# Fitting a minibinder to a metal-dependent phosphohydrolase

A histidine sits on a helix of this Bacillota metal-dependent phosphohydrolase, among hydrophobic side chains bordered by charged ones. A 65-residue minibinder is placed against this surface. All structures and binding outcomes here are computed predictions, not assay measurements.

Target: MFDILKAKESFMNYVRQFDLTNDKIHLKLVHTLEVVRTTEYLCLYENITGVERDLAYLIALLHDIGRFEQIKRFNSFDDRNIDHAKLGVQVLFKEGMIRNFIDDDQYDEIIEKAIAYHSLYKIPNNLEPSLLKQVLLIRDSDKLDNFRVKNIESIQTLFSISDADFYSQRVSQNILKDIENHTLILKENRHNEVDMWVSYMAFVFDLNFKSSYLFIRENDYIHRNMERLHFTGDLKEDMLFVEKTCQSYVEEKCM

Starting binder: DFFPDKFYKRALEVLGKFEELIKELLDKGFSEEEVLEVILELQLRTGSIVPLSFIREFIKKVASR

Predicted complex (target, then binder):
């Protein structure tokens, strides 16, 4: 039996233990709640209702528990100790935190797997249809909210470097090639913070619902994210290529 | 028109509800950081969370009178 309002209340109580005056921590809280809202948007447009919709809500609410636990246990958001999705699964299901959010255990497996797969470069093949749908919902909702995050947050908050250092960089040629080929960018292939920025724009190449593309177009996030920054010279040329390629892709997917 | 594309409008509406409280706290001598902590507590109780930079910027705007 789902009580998503009680689950949200439990989550809000859980986050009280963290320093919400810290920009990076507070960002994760806003992100979690906006991923929930984005999931509600996708469910509405994809006609997902009832228990399936409430399950998607709960998965969104809990998907980044591992990020908060990384700070609590390791004082860092760095995945080098343990991947945040794996840590979230461990805390929720091996250590039992999931019972703070729901009493009913019949959905534990689908929640666990959706959280485990939400940030993977590639998901496993041949997932059962109900699990696949939940995985695609959380993956799209999470990626879509990253466009909002990149529109709002300062370079310092996002990357822990100065504006001057960021703007002195170039997009690496392998990253521009991935953009040209309409592919996601592997984390290992990013050489600088500008590559990381572009990797978030490349999320458009891995969205699964037409409503996800409509969300980007309606908010104009490709243009807005490029416009908010002050690119000059060769970096501006790199970013204009990225913008044009991503925007054209989004427009095609909205047709 | 009632979905995530309205984020900025929602954030501004939430902040607007706190304007009089922010003025009152600042007039009583609370620092901007102390005011921020009060606003954060209220947002946690209501579940209406806006970006930290928006809160800080709004508090500074109110403080400048």
């Amino acid at each position: 039996m789902f009580d998503i309002l009680k689950a949200k209340e439990s989550f809000m109580n859980y986050v009280r233990q963290f320093d919400l005056t810290n920009d990076k921590i507070h960002l994760k809280l806003v992100h979690t709640l906006e991923v929930v809202r984005t999931t509600e948007y996708l469910c509405l447009y994809e006609n997902i209702t009832g228990v399936e919709r409430d399950l998607a809500y709960l998965i969104a609410l809990l998907h980044d528990i591992g990020r908060f636990e990384q700070i609590k246990r390791f004082n860092s958001f760095d995945d080098r100790n343990i991947d945040h999705a794996k840590l979230g699964v461990q805390v929720l299901f091996k250590e039992g935190m999931i019972r703070n959010f729901i009493d009913d255990d019949q959905y534990d497996e689908i929640i666990e797997k959706a959280i485990a797969y939400h940030s993977l470069y590639k998901i496993p093949n041949n997932l059962e249809p109900s699990l696949l749908k939940q995985v695609l919902l959380i993956r799209d909702s999470d990626k879509l909210d990253n466009f909002r995050v990149k529109n709002i947050e300062s370079i310092q908050t996002l990357f822990s470097i100065s504006d001057a250092d960021f703007y002195s960089q170039r997009v690496s040629q392998n990253i521009l090639k991935d953009i040209e080929n309409h592919t996601l960018i592997l984390k290992e292939n990013r050489h600088n913070e500008v590559d990381m920025w572009v990797s978030y724009m490349a999320f458009v190449f891995d969205l699964n619902f037409k409503s996800s593309y409509l969300f980007i177009r309606e908010n104009d996030y490709i243009h807005r994210n490029m416009e908010r920054l002050h690119f000059t010279g060769d970096l501006k040329e790199d970013m204009l290529f990225v913008e044009k390629t991503c925007q054209s892709y989004v427009e095609e997917k909205c047709m | 028109d009632f979905f995530p594309d309205k984020f900025y409008k929602r954030a501004l509406e939430v902040l607007g509800k706190f304007e009089e409280l922010i003025k009152e706290l600042l007039d009583k001598g609370f620092s901007e950081e102390e005011v921020l902590e009060v606003i954060l507590e209220l947002q946690l109780r209501t579940g209406s969370i806006v970006p930290l930079s928006f809160i800080r910027e709004f508090i500074k705007k109110v403080a400048s009178r």

Each step makes substitutions in the template, the best binder so far, and is compared with it.

## 1. Asp5→Met + Glu32→Gln

Asp5→Met + Glu32→Gln presumably makes the binder superior to the template. In the binder's opening loop, Asp5 makes a backbone hydrogen bond to target Asn219, whereas Met5 lies against target Tyr221 and Arg224. Its flexible, nonpolar chain plausibly suits an aromatic ring and an arginine's hydrocarbon stem. Binder Lys6 also gains a salt bridge to target Glu218, while binder Pro4 leaves target Phe215.

Position 32, in the second helix, makes no lasting contact either way, but neither substitution is tested alone. Both enter the template.

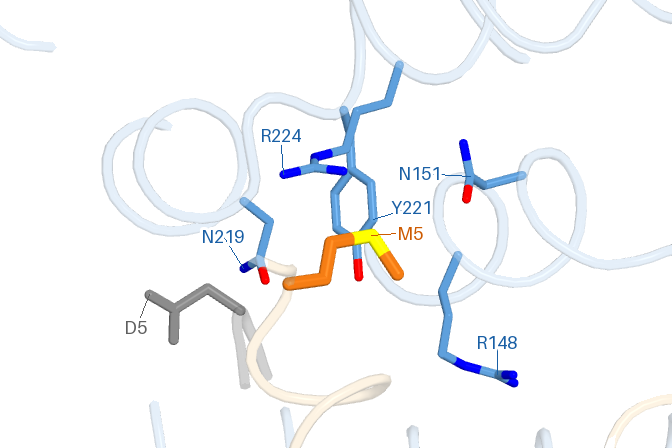
Asp5→Met near target Asn219, Tyr221 and Arg224, with the old binder overlaid on the new pose, the old side chain gray, the new one orange and target residues blue. Only one of the repeated predictions is pictured each time, with dashes for its possible hydrogen bonds; only those that persist from model to model count as bonds in the text.

## 2. Glu33→Leu + Leu52→Lys

With Glu33→Leu + Leu52→Lys, the predicted hold on the target is far looser. Leu52, in the binder's third helix, rests against target Thr21, Asp23 and His26, with a backbone hydrogen bond to the histidine. Lysine keeps that bond and adds a salt bridge to Asp23, yet binder Met5 loses target Tyr221 and the Lys6 salt bridge disappears. Position 33 merely gives up a glancing contact with target Thr21. A new charge pair evidently guarantees no gain, and the template stays.

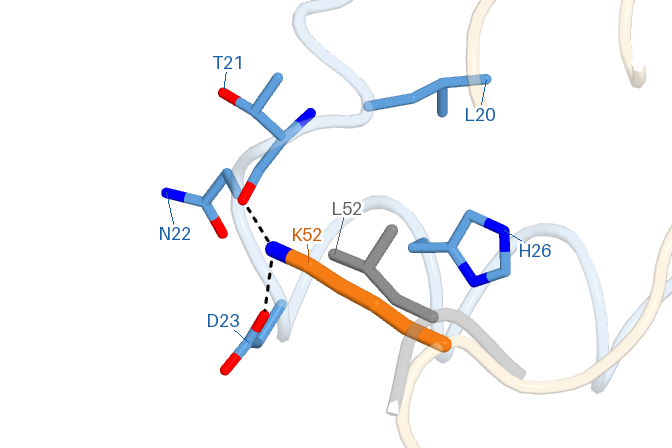
Leu52→Lys beside target Thr21, Asp23 and His26.

## 3. Val50→Pro

In the presence of Val50→Pro, modelled binding appears greatly diminished, and the binder has no reliable placement. Val50, in the loop between the second and third helices, only grazes target His26 and Val30. Proline restricts the backbone and removes its amide hydrogen, so it may distort a loop whose other residues meet the target.

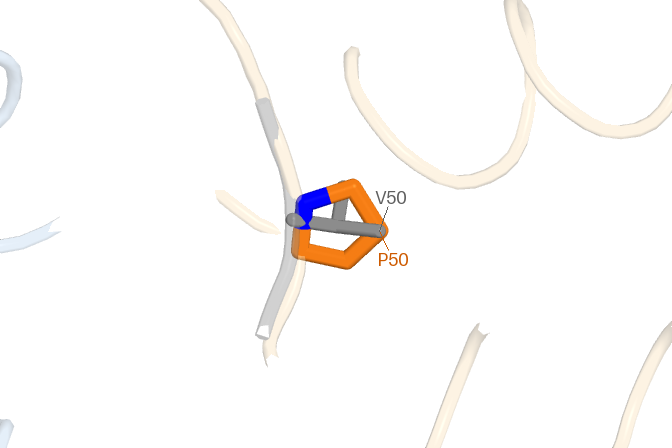
Val50→Pro, with no target residue close enough to draw.

## 4. Arg10→Tyr + Glu33→Leu

Arg10→Tyr + Glu33→Leu is predicted to strongly disfavor complex formation, leaving the pose uncertain. Arg10, in the binder's first helix, forms a salt bridge with target Glu34 and lies against target Arg37 despite their like charges. Tyrosine cannot supply that bridge. However, Leu33 also appears in step 2, so it may share responsibility.

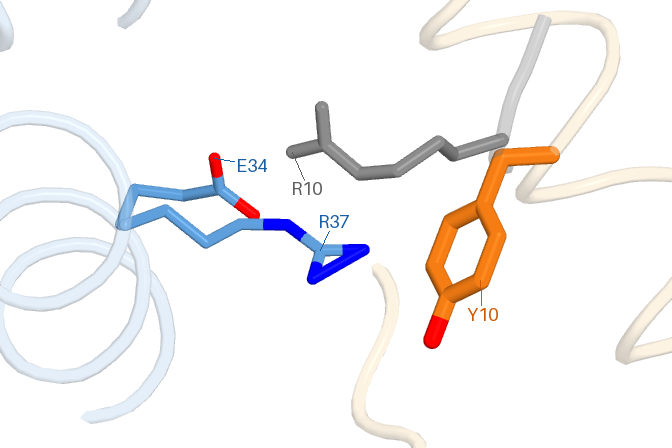
Arg10→Tyr near target Glu34 and Arg37.

## 5. Gly47→Val + Leu52→Ser

Gly47→Val + Leu52→Ser presumably makes the binder far inferior to the template, with no dependable pose. Gly47, in the binder's connecting loop, skims target Lys8, Met12 and Leu33. Valine could crowd this spot or strain the loop, while serine offers much less surface than Leu52 to target Thr21 and His26. Either could explain the result.

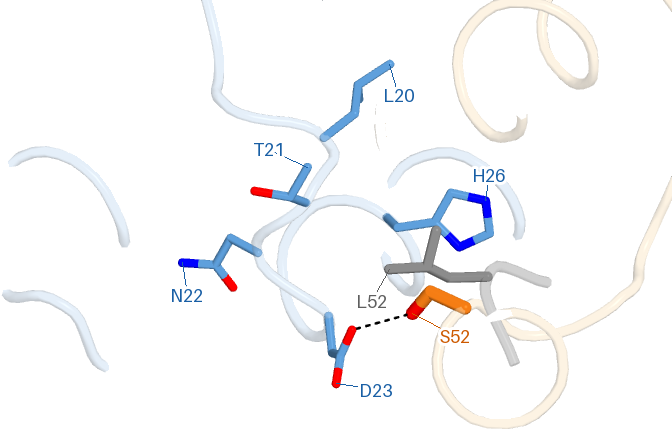
Leu52→Ser beside target Thr21, Asp23 and His26.

## 6. Leu40→Gln

The Leu40→Gln variant's computed hold is far looser, and its position on the target is unresolved. Leu40, in the binder's second helix, leans on target Leu20. A polar amide is probably a poor partner for that leucine and may also unsettle the binder's own packing.

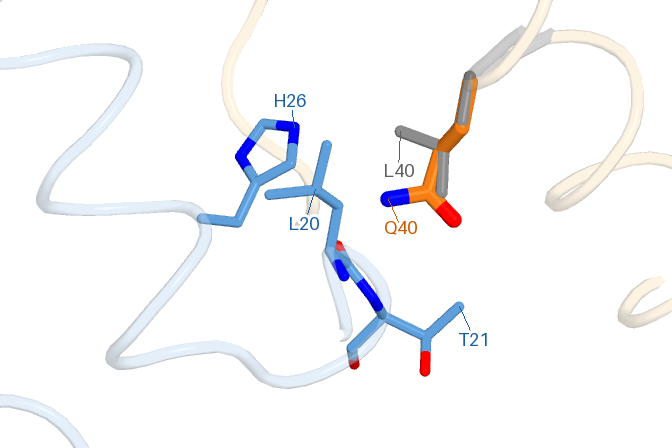
Leu40→Gln near target Leu20, Thr21 and His26, with the variant overlaid on the earlier pose.

## 7. Ile49→Val

With Ile49→Val, predicted binding appears enhanced. Ile49 reaches from the binder's connecting loop to target Met12, Leu29 and Leu33. Valine, one carbon smaller, keeps both leucines and trades Met12 for target Val30, while binder Gln43 gains a hydrogen bond to target His26. The smaller side chain may let the loop settle more snugly while staying hydrophobic. Val49 joins the template.

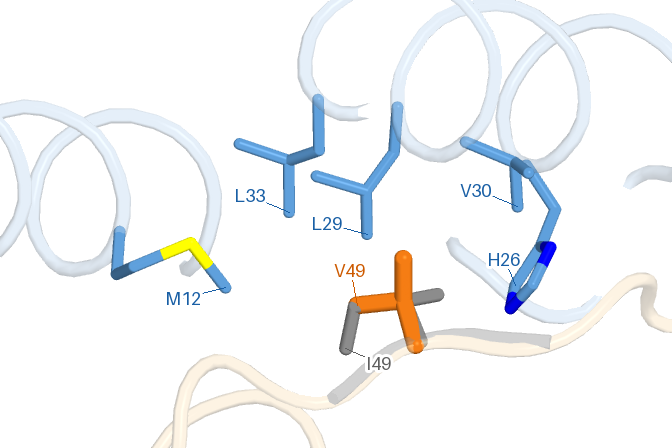
Ile49→Val among target Met12, His26, Leu29, Val30 and Leu33.

## 8. Pro51→Ala

Pro51→Ala is predicted to strongly disfavor complex formation. Pro51, just before the binder's third helix, sits against target Ile152. Alanine only brushes that residue and its surroundings, and binder Gln43 loses its bond to target His26. The proline ring probably provides both nonpolar surface and loop rigidity.

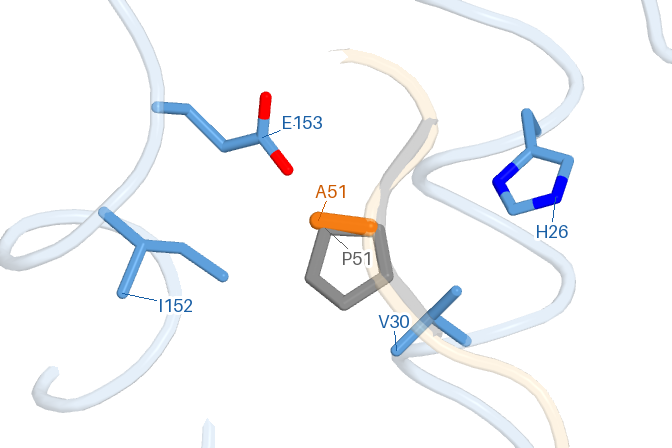
Pro51→Ala near target His26, Val30, Ile152 and Glu153.

## 9. Pro51→Ala + Lys60→Glu

Pro51→Ala + Lys60→Glu presumably leaves the binder far inferior to the template. Ala51 again makes only faint contact with target Ile152. Position 60, in the binder's third helix, has no lasting target contact with either charge. The alanine, already costly alone, is sufficient explanation.

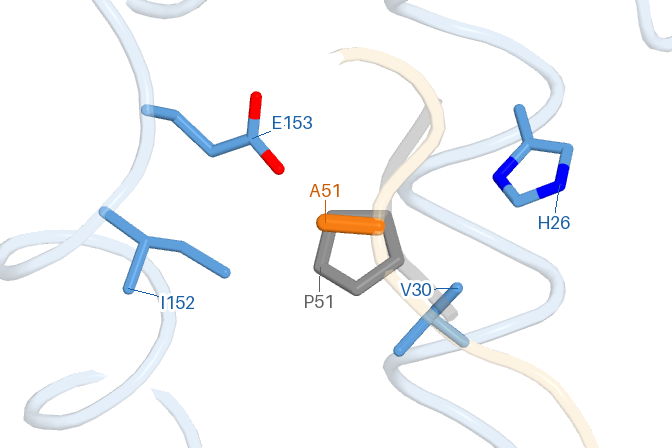
Pro51→Ala, from the variant with Lys60→Glu, near target Val30 and Ile152.

## 10. Phe7→Tyr + Glu37→Lys

With Phe7→Tyr + Glu37→Lys, the modelled hold is looser than the template's. Phe7, in the binder's first helix, nestles among target Val30, Glu34, Arg148 and Ile152. Tyrosine loses Val30, perhaps because its hydroxyl fits poorly there. In the binder's second helix, Lys37 reaches target Thr21 where glutamate had no lasting contact, but the pair is still a net loss.

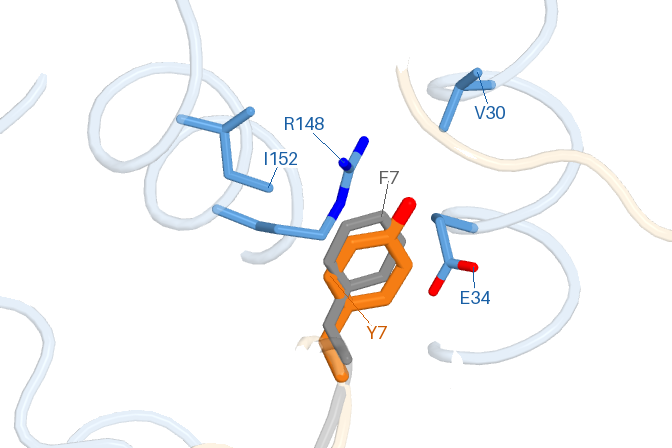
Phe7→Tyr among target Val30, Glu34, Arg148 and Ile152.

## 11. Phe7→Tyr + Pro51→Ala

In the presence of Phe7→Tyr + Pro51→Ala, predicted binding appears diminished. Tyr7 again lacks target Val30, Ala51 scarcely reaches target Ile152, and the Gln43 hydrogen bond is lost. Binder Lys6 gains a backbone bond to target Asn219. The decline is milder than with Ala51 alone, which the contacts do not clearly explain.

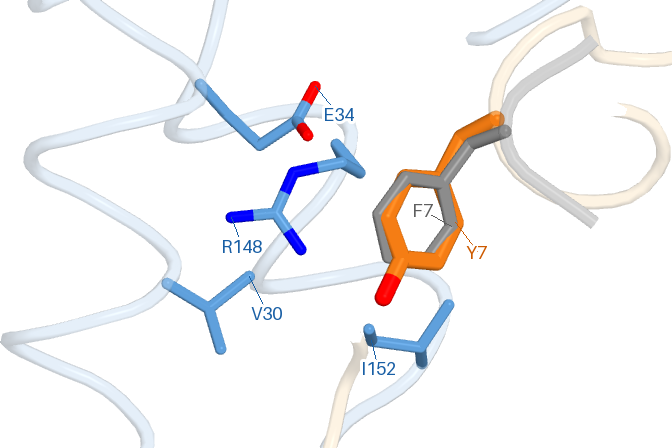
Phe7→Tyr, from the variant with Pro51→Ala, near target Val30, Glu34, Arg148 and Ile152.

## 12. Phe7→Tyr + Glu33→His

Phe7→Tyr + Glu33→His likely disfavors the modelled complex. This time Tyr7 keeps no stable target contact, although binder His33 reaches target Thr21 and binder Pro51 adds target Val30. Every Tyr7 variant so far loses Val30 and fares worse, which suggests a preference for phenylalanine, though tyrosine is never tested alone.

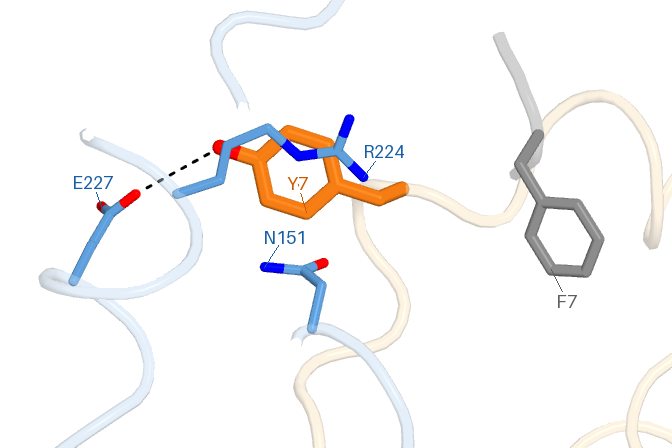
Phe7→Tyr near target Asn151, Arg224 and Glu227, with the old binder overlaid on the new pose.

## 13. Val50→Pro

Val50→Pro, now alongside Val49, presumably makes the binder far inferior to the template. As in step 3, light contact with target His26 and Val30 gives way to an uncertain pose. The repeat supports the inference that this loop position cannot accommodate proline's backbone constraints.

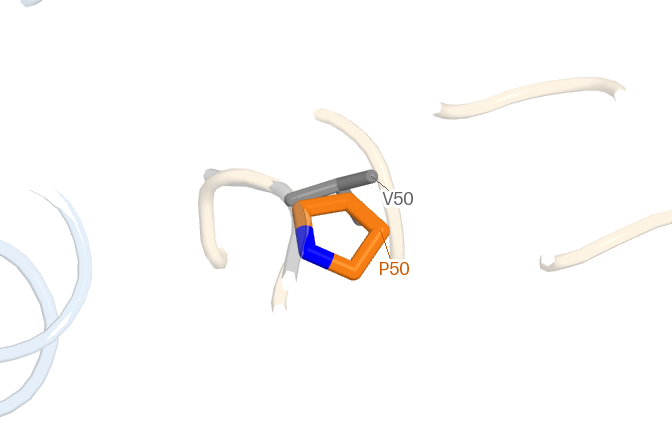
Val50→Pro in the Val49 template, with no target residue within drawing range.

## 14. Lys6→Tyr + Glu33→Gly

With Lys6→Tyr + Glu33→Gly, the predicted hold is neither firmer nor looser. Tyrosine in the binder's first helix gives up the salt bridge to target Glu218 and finds no replacement. Position 33 has no lasting contact before or after. The bridge seems to contribute little, and the template is unchanged.

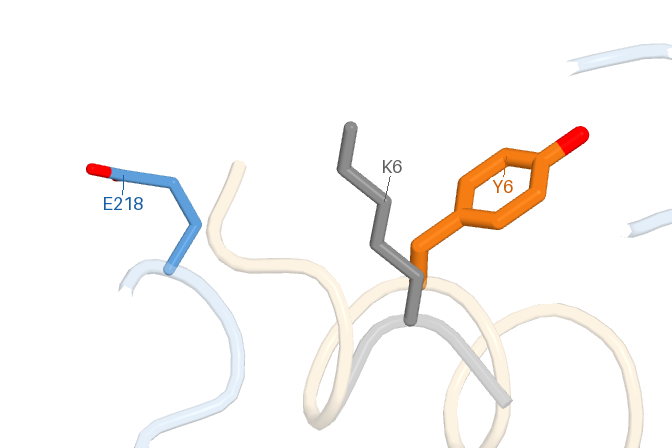
Lys6→Tyr near target Glu218.

## 15. Gln43→Asp

In the presence of Gln43→Asp, computed binding appears greatly diminished. Gln43 reaches from the binder's second helix to hydrogen-bond with target His26. Aspartate loses that bond, and neighboring binder Leu44 comes away from target Arg16. The shorter side chain probably cannot span the gap, and its charge may be costly to bury.

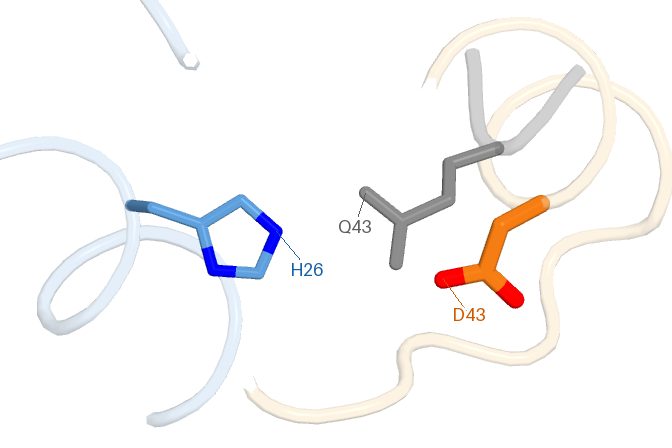
Gln43→Asp near target His26.

## 16. Arg45→Asn + Leu52→Asn

Arg45→Asn + Leu52→Asn is predicted to strongly disfavor complex formation. In the binder's second helix, Asn45 replaces a like-charge encounter with target Arg16 by a hydrogen bond. Asn52 bonds to target Asp23, His26 and the backbone of Leu20. However, binder Gln43 loses His26 and binder Val49 shifts from target Val30 to His26. The new polar bonds may not repay the loss of leucine's nonpolar surface, though the substitutions cannot be judged separately.

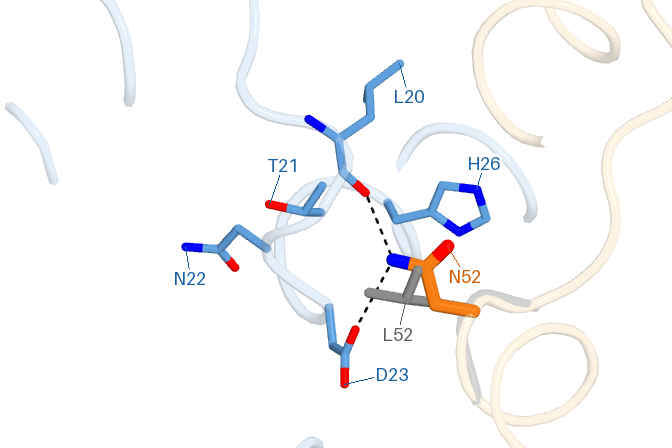
Leu52→Asn beside target Leu20, Asp23 and His26.

## 17. Phe2→Ile

Phe2→Ile presumably leaves the binder on par with the template. Near the binder's N-terminus, Phe2 rests on target Arg224, while isoleucine only grazes Arg224 and target Glu227. The ring's contact seems dispensable, but Phe2 is retained.

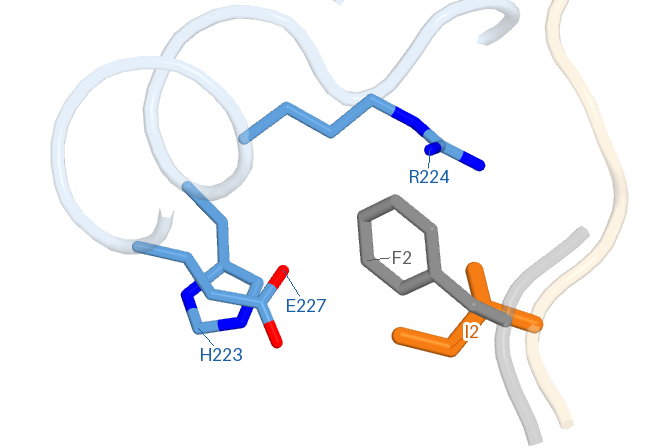
Phe2→Ile near target His223, Arg224 and Glu227.

## 18. Lys6→Pro

The Lys6→Pro variant's modelled hold is about the same as the template's. Proline drops the salt bridge to target Glu218 and just brushes target Asn219. Binder Phe2, Phe3 and Pro4 gain contacts with target Leu44, Glu218 and Tyr41, respectively. Proline is often tolerated at the start of a helix, as it seems to be here. The template keeps Lys6.

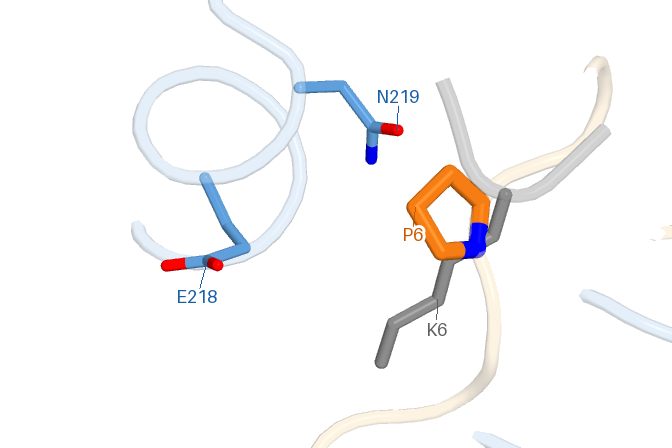
Lys6→Pro near target Glu218 and Asn219.

## The resulting binder

The best design is the template from step 7, carrying Asp5→Met + Glu32→Gln + Ile49→Val. It is predicted to bind far better than the starting binder, with a confidently modelled interface.

Final binder: DFFPMKFYKRALEVLGKFEELIKELLDKGFSQEEVLEVILELQLRTGSVVPLSFIREFIKKVASR

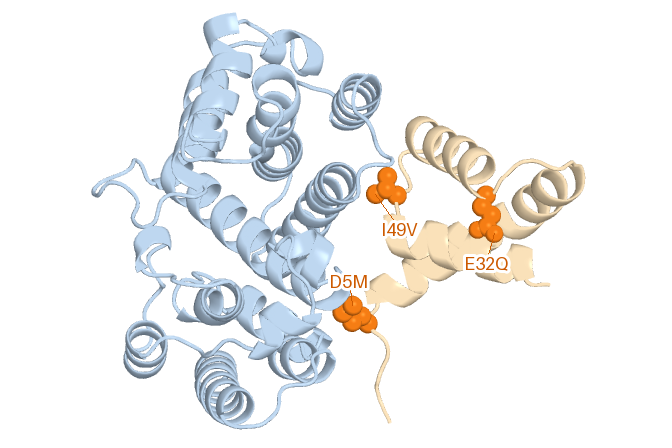
The final complex, with the target pale blue, the binder pale orange and side chains that differ from the start as orange spheres.

## What this target wants

The predictions favor closely fitted nonpolar side chains on the binder: valine at 49 against target Leu29, Val30 and Leu33, proline at 51 against target Ile152, and leucine at 40 against target Leu20. Among polar residues, they favor glutamine at 43, reaching target His26.

Evidence from paired substitutions is less direct, but supports binder Phe7 beside target Val30, Leu52 beside target His26, and Met5 against target Tyr221 and Arg224. It also suggests keeping binder Gly47, and Arg10 opposite target Glu34. Binder positions 2 and 6 appear tolerant.

The predictions argue against proline at binder position 50, alanine at 51, glutamine at 40 and aspartate at 43, and more tentatively against tyrosine at 7 and polar residues at 52, even when these add hydrogen bonds or a salt bridge.